# Fitting an antibody to a charged face of TON_0641

This site on UPF0235 protein TON_0641, from Thermococcus onnurineus, posed a problem of mixed charge. Lysines and an arginine lay among glutamates on a helix and its neighbouring loops, so a binder had to accommodate both signs and the hydrocarbon stems beneath them. All structures and outcomes here were computed, and experiments might show different effects.

Target: MKFIRETKDGAVILLYVQPKAKKNEIEGVDEWRGRLKVKIKAPPVEGKANKEVVRFFSKMLGTEVEIIRGGTSREKDLLVKGFSSKEVLKKLGL

Starting antibody Fv, numbered sequentially along each chain: VH: QVQLQESGPGLVKPSETLSLTCTVSGFSVSDSDWHWVRQAPGKGLEWLGVIRYDGETYYNTPFTSRLTISVDTSKNQFSLKLSSVTAADTAVYYCAREKDLYLIHWGQGTLVTVSS VL: EIVLTQSPDFQSVTPKEKVTITCRASQSVGRLLHWYQQKPDQSPKLLIKHASSLASGIPSRFSGSGSGTDFTLTINSLEAEDAATYYCQQTLEYPYTFGQGTKLEIK

Modelled complex:
């Protein structure tokens, strides 16, 4: 899967975030970008969109997550500490 | 420093509406999710509901028909209205701020007694 | 709705002893389980967030562990000021729910 990487610290999910959505949802894989497309209901104000991304994935994965790259970009890299990429894919239903 | 303070009448008659306000200082009410939690005398904590930063509300199942949570951004406040109260609604009511999926800041609590 | 069951409901404890309080969830909550302390006539105070992370300003004698359905709050050397009621809370899904509480008293 191009959108997820295994690291020694955990799994990193490569996201492409679309703000101002009606609800939070995983839209699908963007094969061209190699990123997981997600719709986020927060406005495109930096702090609010990031908070909503972190909250959405924390609930889905049952653990806190961290944006490690792309804080002001639609392209965001999300670290899931202590999880393998296989574990993350299973929890996302991918 | 974030502080929350509940205010409102301490006594409400049965069948009337309980109305409380939480005043927020040191933080914008527009930038967090805000909760109401209550505790009947000698009992445990009961989650009532939340208003999210975007205005969406979620209520605990027993309260969906009676509970309204709202925000007044001009006063930096959020409020609770609970209609058709009975003696079972006698409790200390707390407002609370959510951070990172936990309740970090709590008001001091205010006792509301439902009695004739 | 996710039900949280704490054990014990009540415990009378001796200072300096180790105290263990458990919280069991009716279904997995991952690590989205938090612990609060409530002293008499006071508001709840956050102790442990996300199962095991100590909240700011909380003494290191408090610790939390677990994930999924079984969680533990530990006080390694009880102090008199720790007499309180302790609550677990899940925030995986609405409605957020609390355990029924565990009251600790000093012998």
């Amino acid at each position: 899967m191009k959108f997820i990487r295994e690291t020694k610290d955990g799994a990193v999910i490569l996201l492409y975030v679309q703000p101002k959505a009606k609800k939070n949802e995983i839209e699908g894989v963007d094969e061209w970008r190699g990123r997981l497309k997600v719709k986020i209901k927060a406005p495109p104000v930096e702090g609010k969109a990031n908070k909503e991304v972190v909250r959405f994935f924390s609930k889905m994965l049952g653990t806190e997550v961290e944006i490690i790259r792309g804080g002001t970009s639609r392209e965001k890299d999300l670290l899931v500490k202590g999880f393998s990429s296989k574990e993350v894919l299973k929890k996302l239903g991918l | 420093q974030v502080q929350l303070q509940e205010s409102g009448p301490g006594l409400v008659k049965p069948s009337e509406t309980l109305s409380l306000t939480c005043t927020v200082s040191g933080f914008s009410v527009s930038d967090s999710d805000w909760h109401w939690v209550r505790q009947a005398p000698g009992k445990g904590l009961e989650w009532l509901g939340v208003i999210r930063y975007d205005g969406e509300t979620y209520y605990n199942t027993p309260f969906t028909s009676r509970l309204t949570i709202s925000v007044d951004t001009s006063k930096n406040q959020f409020s609770l209205k609970l209609s058709s109260v009975t003696a079972a609604d006698t409790a200390v009511y707390y407002c609370a701020r959510e951070k990172d999926l936990y309740l970090i800041h709590w008001g001091q609590g205010t006792l509301v007694t439902v009695s004739s | 709705e996710i039900v949280l069951t704490q054990s014990p409901d009540f415990q009378s404890v001796t200072p300096k002893e180790k105290v263990t309080i458990t919280c069991r969830a009716s279904q997995s909550v991952g690590r989205l389980l938090h612990w609060y302390q409530q002293k008499p006539d006071q508001s709840p105070k956050l102790l442990i967030k996300h199962a095991s992370s100590l909240a700011s300003g909380i003494p290191s004698r408090f610790s939390g562990s677990g994930s999924g359905t079984d969680f533990t709050l530990t006080i390694n050397s009880l102090e008199a000021e720790d007499a309180a009621t302790y609550y677990c809370q899940q925030t995986l899904e609405y409605p957020y729910t609390f355990g029924q509480g565990t009251k600790l008293e000093i012998k």

Initially, target R55 was surrounded by heavy-chain D33 and E98 and light-chain Y94 and Y96. Heavy-chain D31 paired with target K48, heavy-chain D54 and E56 with target K41, and heavy-chain R52 with target E52. Each round modified the incumbent, the best design so far.

## Round 1

Heavy-chain T57K, D100N and I104E with light-chain L92A raised predicted affinity, and this design became the incumbent. Heavy-chain N100 hydrogen-bonded to target S58, where the aspartate had found no regular partner. Light-chain A92 largely withdrew from target K59, while light-chain K49 gained a salt bridge to target E64. Removing an acid near that glutamate may have helped, but no substitution was isolated.

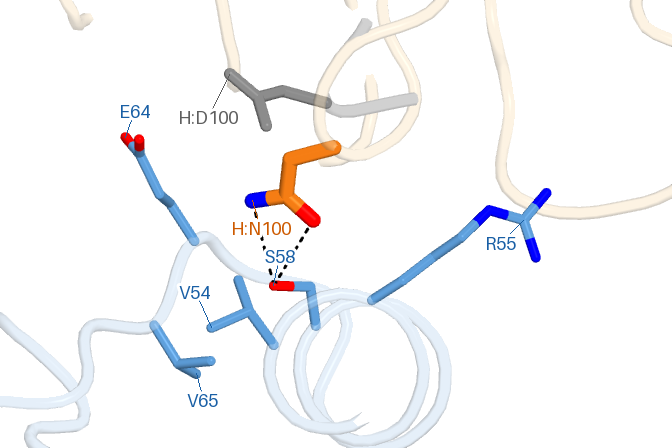
Heavy-chain D100N near target S58 and E64, with the old side chain gray, the new orange and target residues blue. Dashes in these pictures mark polar contacts in a single prediction; the text goes by what most predictions agree on, which may be fewer bonds.

## Round 2

Heavy-chain D54N and K57T with light-chain A92L left predicted affinity about level, so the incumbent stayed. Neutralizing heavy-chain D54 removed its salt bridge to target K41, and heavy-chain N100 switched from target S58 to E64. New packing between heavy-chain Y53 and target K48 may have compensated.

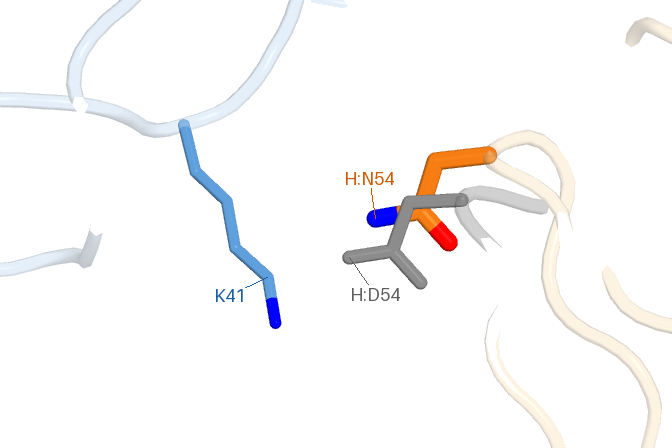
Heavy-chain D54N beside target K41.

## Round 3

With heavy-chain D54N, K57T and Y58H plus light-chain A92L, the design was expected to bind much like the incumbent and was not kept. Heavy-chain positions 54 and 31 lost their salt bridges to target K41 and K48, respectively, suggesting some slack around these lysines.

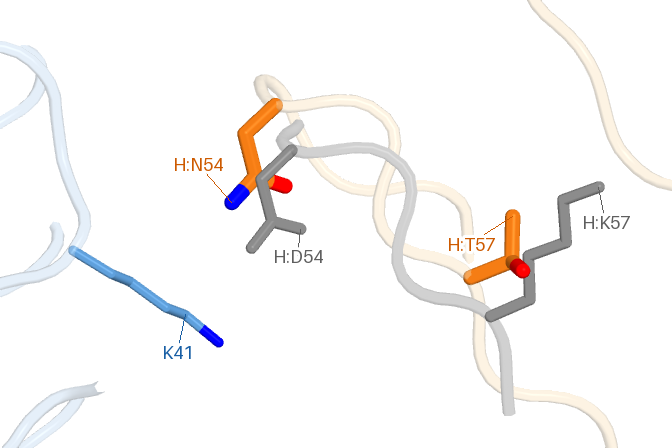
Heavy-chain D54N and K57T with target K41.

## Round 4

Heavy-chain S32A, D54N, E56D and K57T made little difference to predicted affinity, and the incumbent held. The shorter heavy-chain D56 still reached target K41 as N54 let go, so one carboxylate may have sufficed there.

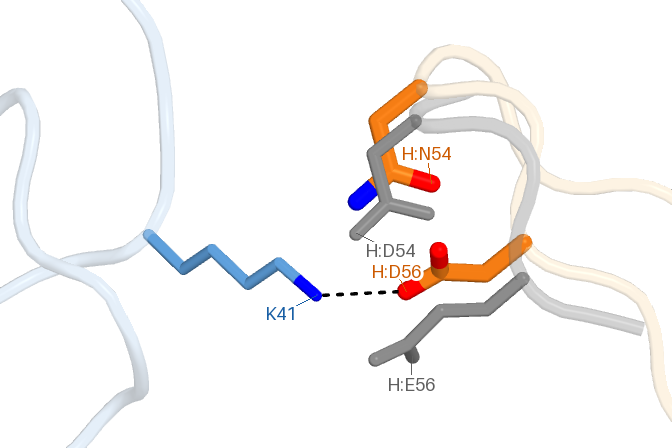
Heavy-chain E56D and D54N beside target K41.

## Round 5

After heavy-chain N100Q with light-chain H50S and Y94Q, predicted affinity fell. Heavy-chain Q100 kept the hydrogen bond to target S58 and also reached V54, E64 and the V65 backbone. However, light-chain S50 gave up packing against target E64, and light-chain Q94 lost the hydrogen bond to target R55. Losing the two rings plausibly outweighed the added reach.

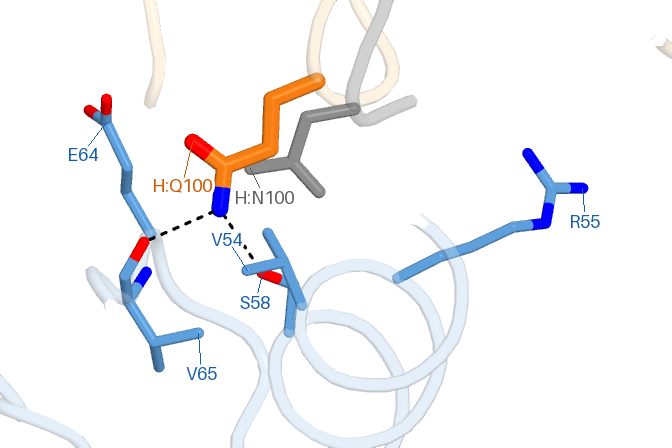
Heavy-chain N100Q among target V54, S58, E64 and V65.

## Round 6

Heavy-chain D33Y with light-chain L32E and H50N was expected to give a far weaker binder. The complex could not be placed reliably, leaving only the old contacts to interpret. Tyrosine removed a countercharge for target R55, and glutamate put charge where leucine had covered target G62 and T63. Either could have been costly.

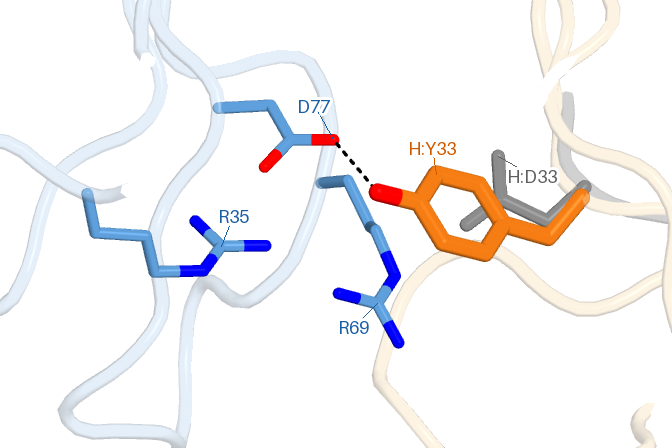
Heavy-chain D33Y near target R35, R69 and D77, with the old binder overlaid on the new pose.

## Round 7

Heavy-chain R52E, Y58H and E104D lowered predicted affinity. The arginine had sat near like charges, target K41 and R55, and its replacement formed salt bridges with both. But the bridge to target E52 disappeared, and heavy-chain Y53 shifted its packing from target A42 and E52 to K48 and K51.

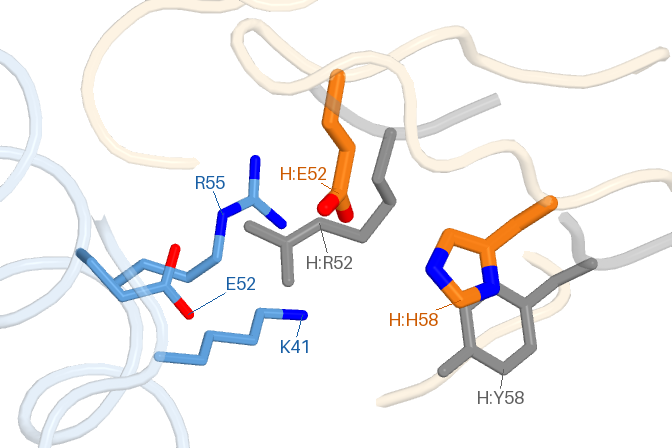
Heavy-chain R52E and Y58H with target K41, E52 and R55.

## Round 8

Heavy-chain K57T and L103F with light-chain Y96F left predicted affinity essentially unchanged and were not retained. Lacking the hydroxyl, light-chain F96 could not hydrogen-bond to target R55, whose other partners perhaps sufficed. Neither heavy-chain position engaged the target consistently.

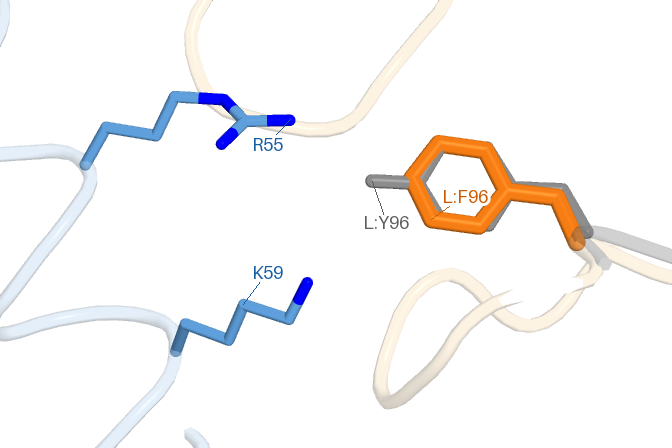
Light-chain Y96F near target R55 and K59.

## Round 9

With heavy-chain R52K, Y53A and L101Q plus light-chain L32I, predicted affinity fell sharply. No dependable binding geometry emerged. Alanine removed the ring lying against target A42 and E52, while glutamine put a polar group where leucine had covered target R55, S58 and K59. Lost nonpolar packing was a plausible cause.

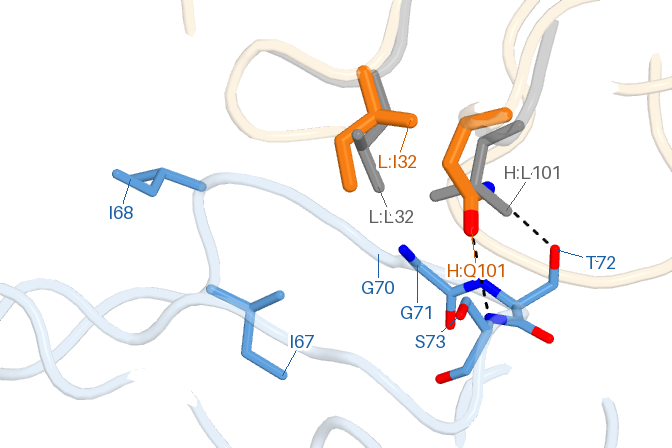
Heavy-chain L101Q and light-chain L32I near target I67, I68 and G70 to S73, with the old binder overlaid on the new pose.

## Round 10

Heavy-chain R52E alone was expected to make a weaker binder. The glutamate paired with target R55, but the arginine's packing against that residue and its bridge to target E52 were lost. Heavy-chain Y53 shifted again, and heavy-chain E56 released target K41. The arginine's specific contacts apparently mattered more than the repulsion around it.

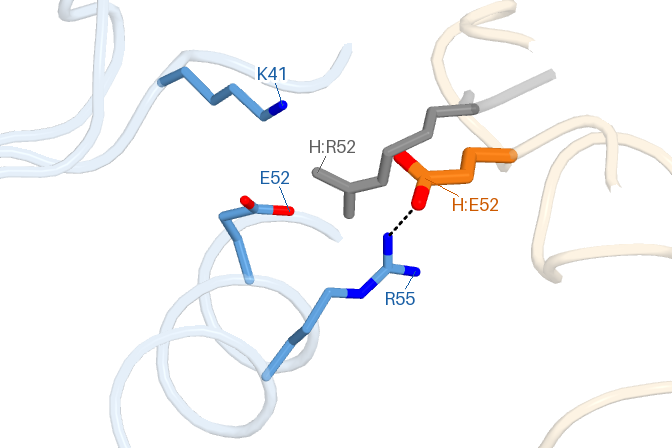
Heavy-chain R52E among target K41, E52 and R55.

## Round 11

Heavy-chain S32A and Y58H with light-chain A55L gave a design expected to be a stronger binder, and it became the incumbent. None of these positions touched the target consistently, before or after. Heavy-chain D54 added packing against target K41, but the contacts did not really explain the gain.

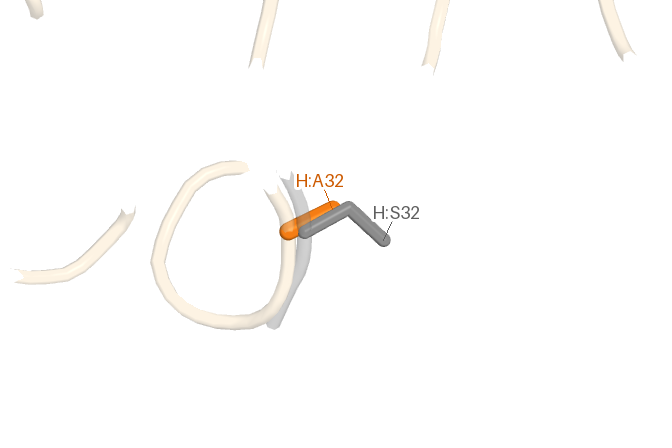
Heavy-chain S32A, with no target residue close enough to draw.

## Round 12

Under heavy-chain Y53K, predicted affinity fell. Lysine made a salt bridge to target E52, whereas tyrosine had hydrogen-bonded to it and rested against both it and target A42. Heavy-chain E56 also lost its bridge to target K41. A flexible charge seemed a poor exchange for the ring's broad surface.

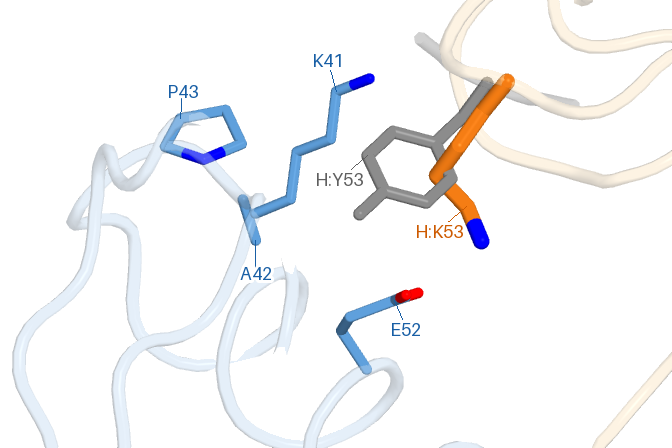
Heavy-chain Y53K near target K41, A42, P43 and E52.

## Round 13

Heavy-chain Y53M, D54Q and N100M with light-chain H50K brought a large fall in predicted affinity. The new arrangement was too uncertain to read. The original residues had contacted target A42, E52, K41, S58 and E64, so both ends of the site were probably disturbed.

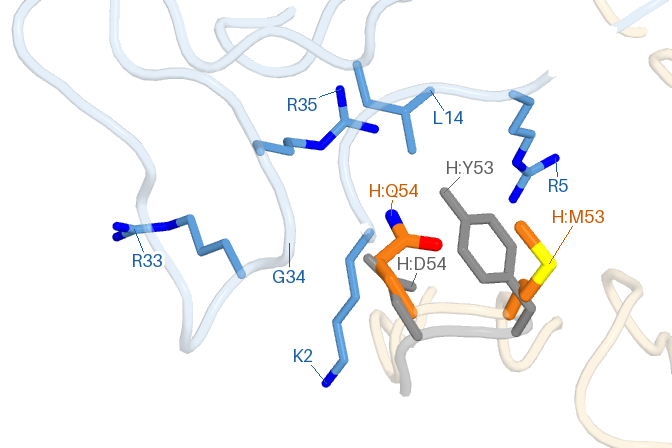
Heavy-chain D54Q and Y53M near target K2, R5, L14 and R33 to R35, with the old binder overlaid on the new pose.

## Round 14

Light-chain V29I scarcely moved predicted affinity, and the incumbent remained. Neither side chain made lasting contact with the target. Light-chain R31 and L32 lost target T63, perhaps offset by new heavy-chain contacts with target K48 and V54.

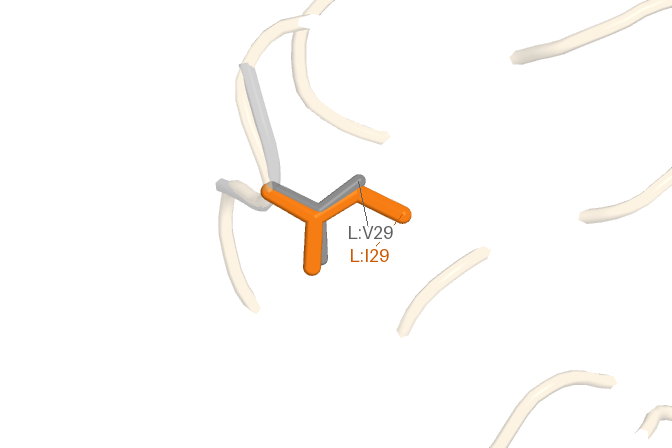
Light-chain V29I, with no target residue close enough to draw.

## Round 15

With light-chain Y96F alone, predicted affinity rose slightly, making this the incumbent. The hydrogen bond to target R55 went again, while the backbone of light-chain A92 gained one to target K59. Together with round 8, this suggested that the hydroxyl was dispensable.

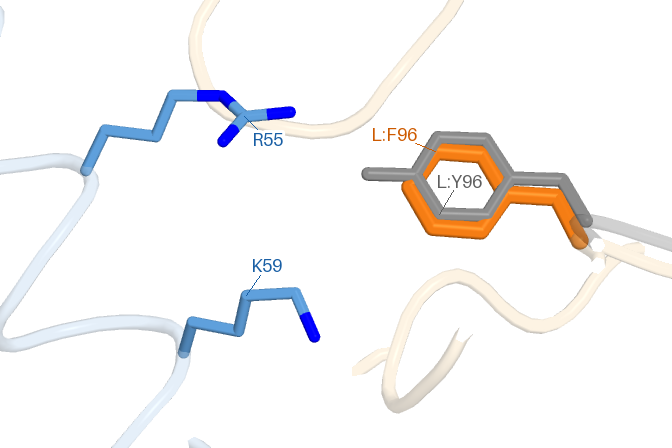
Light-chain Y96F beside target R55 and K59.

## Round 16

The design carrying heavy-chain R52E and E98D with light-chain A92D was expected to be a much weaker binder. Its placement was unreliable. Beyond the arginine's loss, shortening heavy-chain E98 may have strained its salt bridge to target R55, though the effects could not be separated.

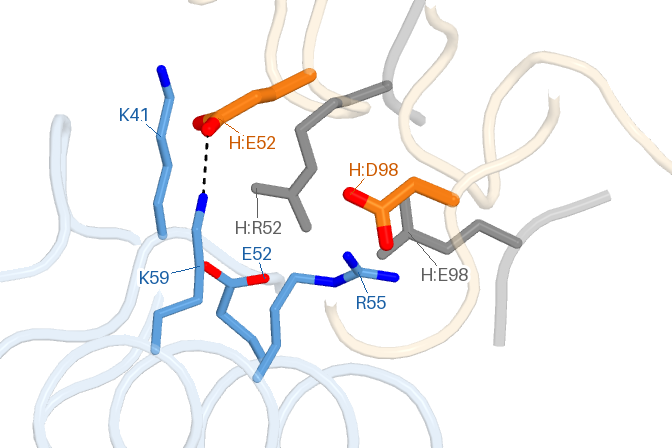
Heavy-chain R52E and E98D with target K41, E52, R55 and K59.

## Round 17

Heavy-chain R52E, D54L and E56D lowered predicted affinity. Heavy-chain L54 still lay against target K41 but could not pair with its charge, leaving that to heavy-chain D56. As in rounds 7 and 10, the bridge to target E52 vanished and heavy-chain Y53 met target K48 and K51, again implicating the arginine's removal.

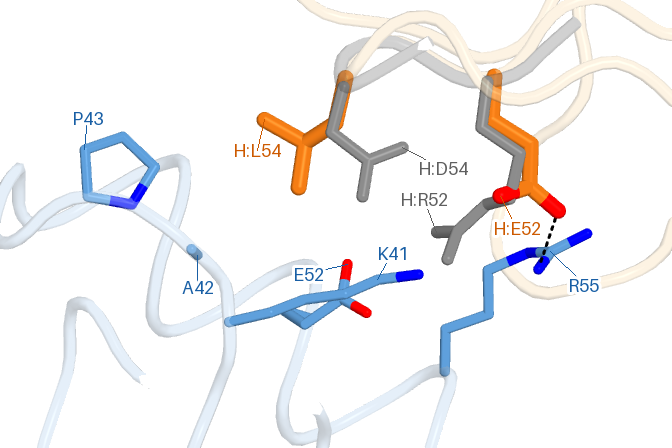
Heavy-chain R52E and D54L near target K41, E52 and R55.

## The final design and what the site favored

The best design came from round 15 and was expected to be a far stronger binder than the start. It carried heavy-chain S32A, T57K, Y58H, D100N and I104E, and light-chain A55L, L92A and Y96F.

Final sequence: VH: QVQLQESGPGLVKPSETLSLTCTVSGFSVSDADWHWVRQAPGKGLEWLGVIRYDGEKHYNTPFTSRLTISVDTSKNQFSLKLSSVTAADTAVYYCAREKNLYLEHWGQGTLVTVSS VL: EIVLTQSPDFQSVTPKEKVTITCRASQSVGRLLHWYQQKPDQSPKLLIKHASSLLSGIPSRFSGSGSGTDFTLTINSLEAEDAATYYCQQTAEYPFTFGQGTKLEIK

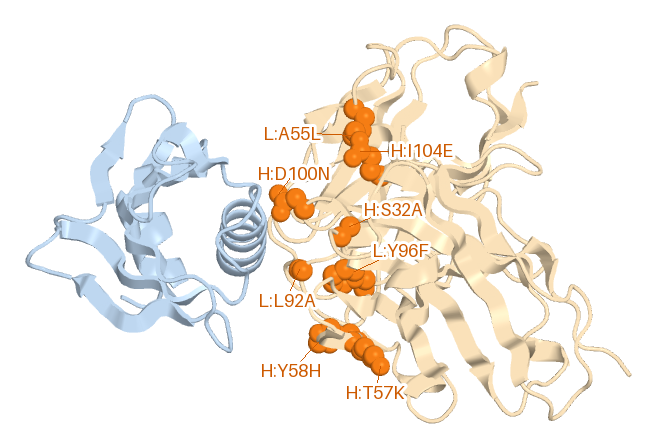
The final complex, with the target pale blue, the binder pale orange and side chains differing from the start as orange spheres.

The predictions favored surrounding target R55 with acids at heavy-chain 33 and 98 and tyrosine at light-chain 94, with leucines at heavy-chain 101 and light-chain 32 covering the helix and following loop. These positions were only changed in groups. Single substitutions gave firmer support to arginine at heavy-chain 52 and tyrosine at 53, both facing target E52.

The favored designs also had a neutral amide at heavy-chain 100, light-chain K49 and H50 against target E64, and at least one acid beside target K41, while light-chain 96 needed no hydroxyl. The predictions argued against trading packed rings for flexible polar side chains, and against reversing heavy-chain R52 simply because its surroundings were mostly positive.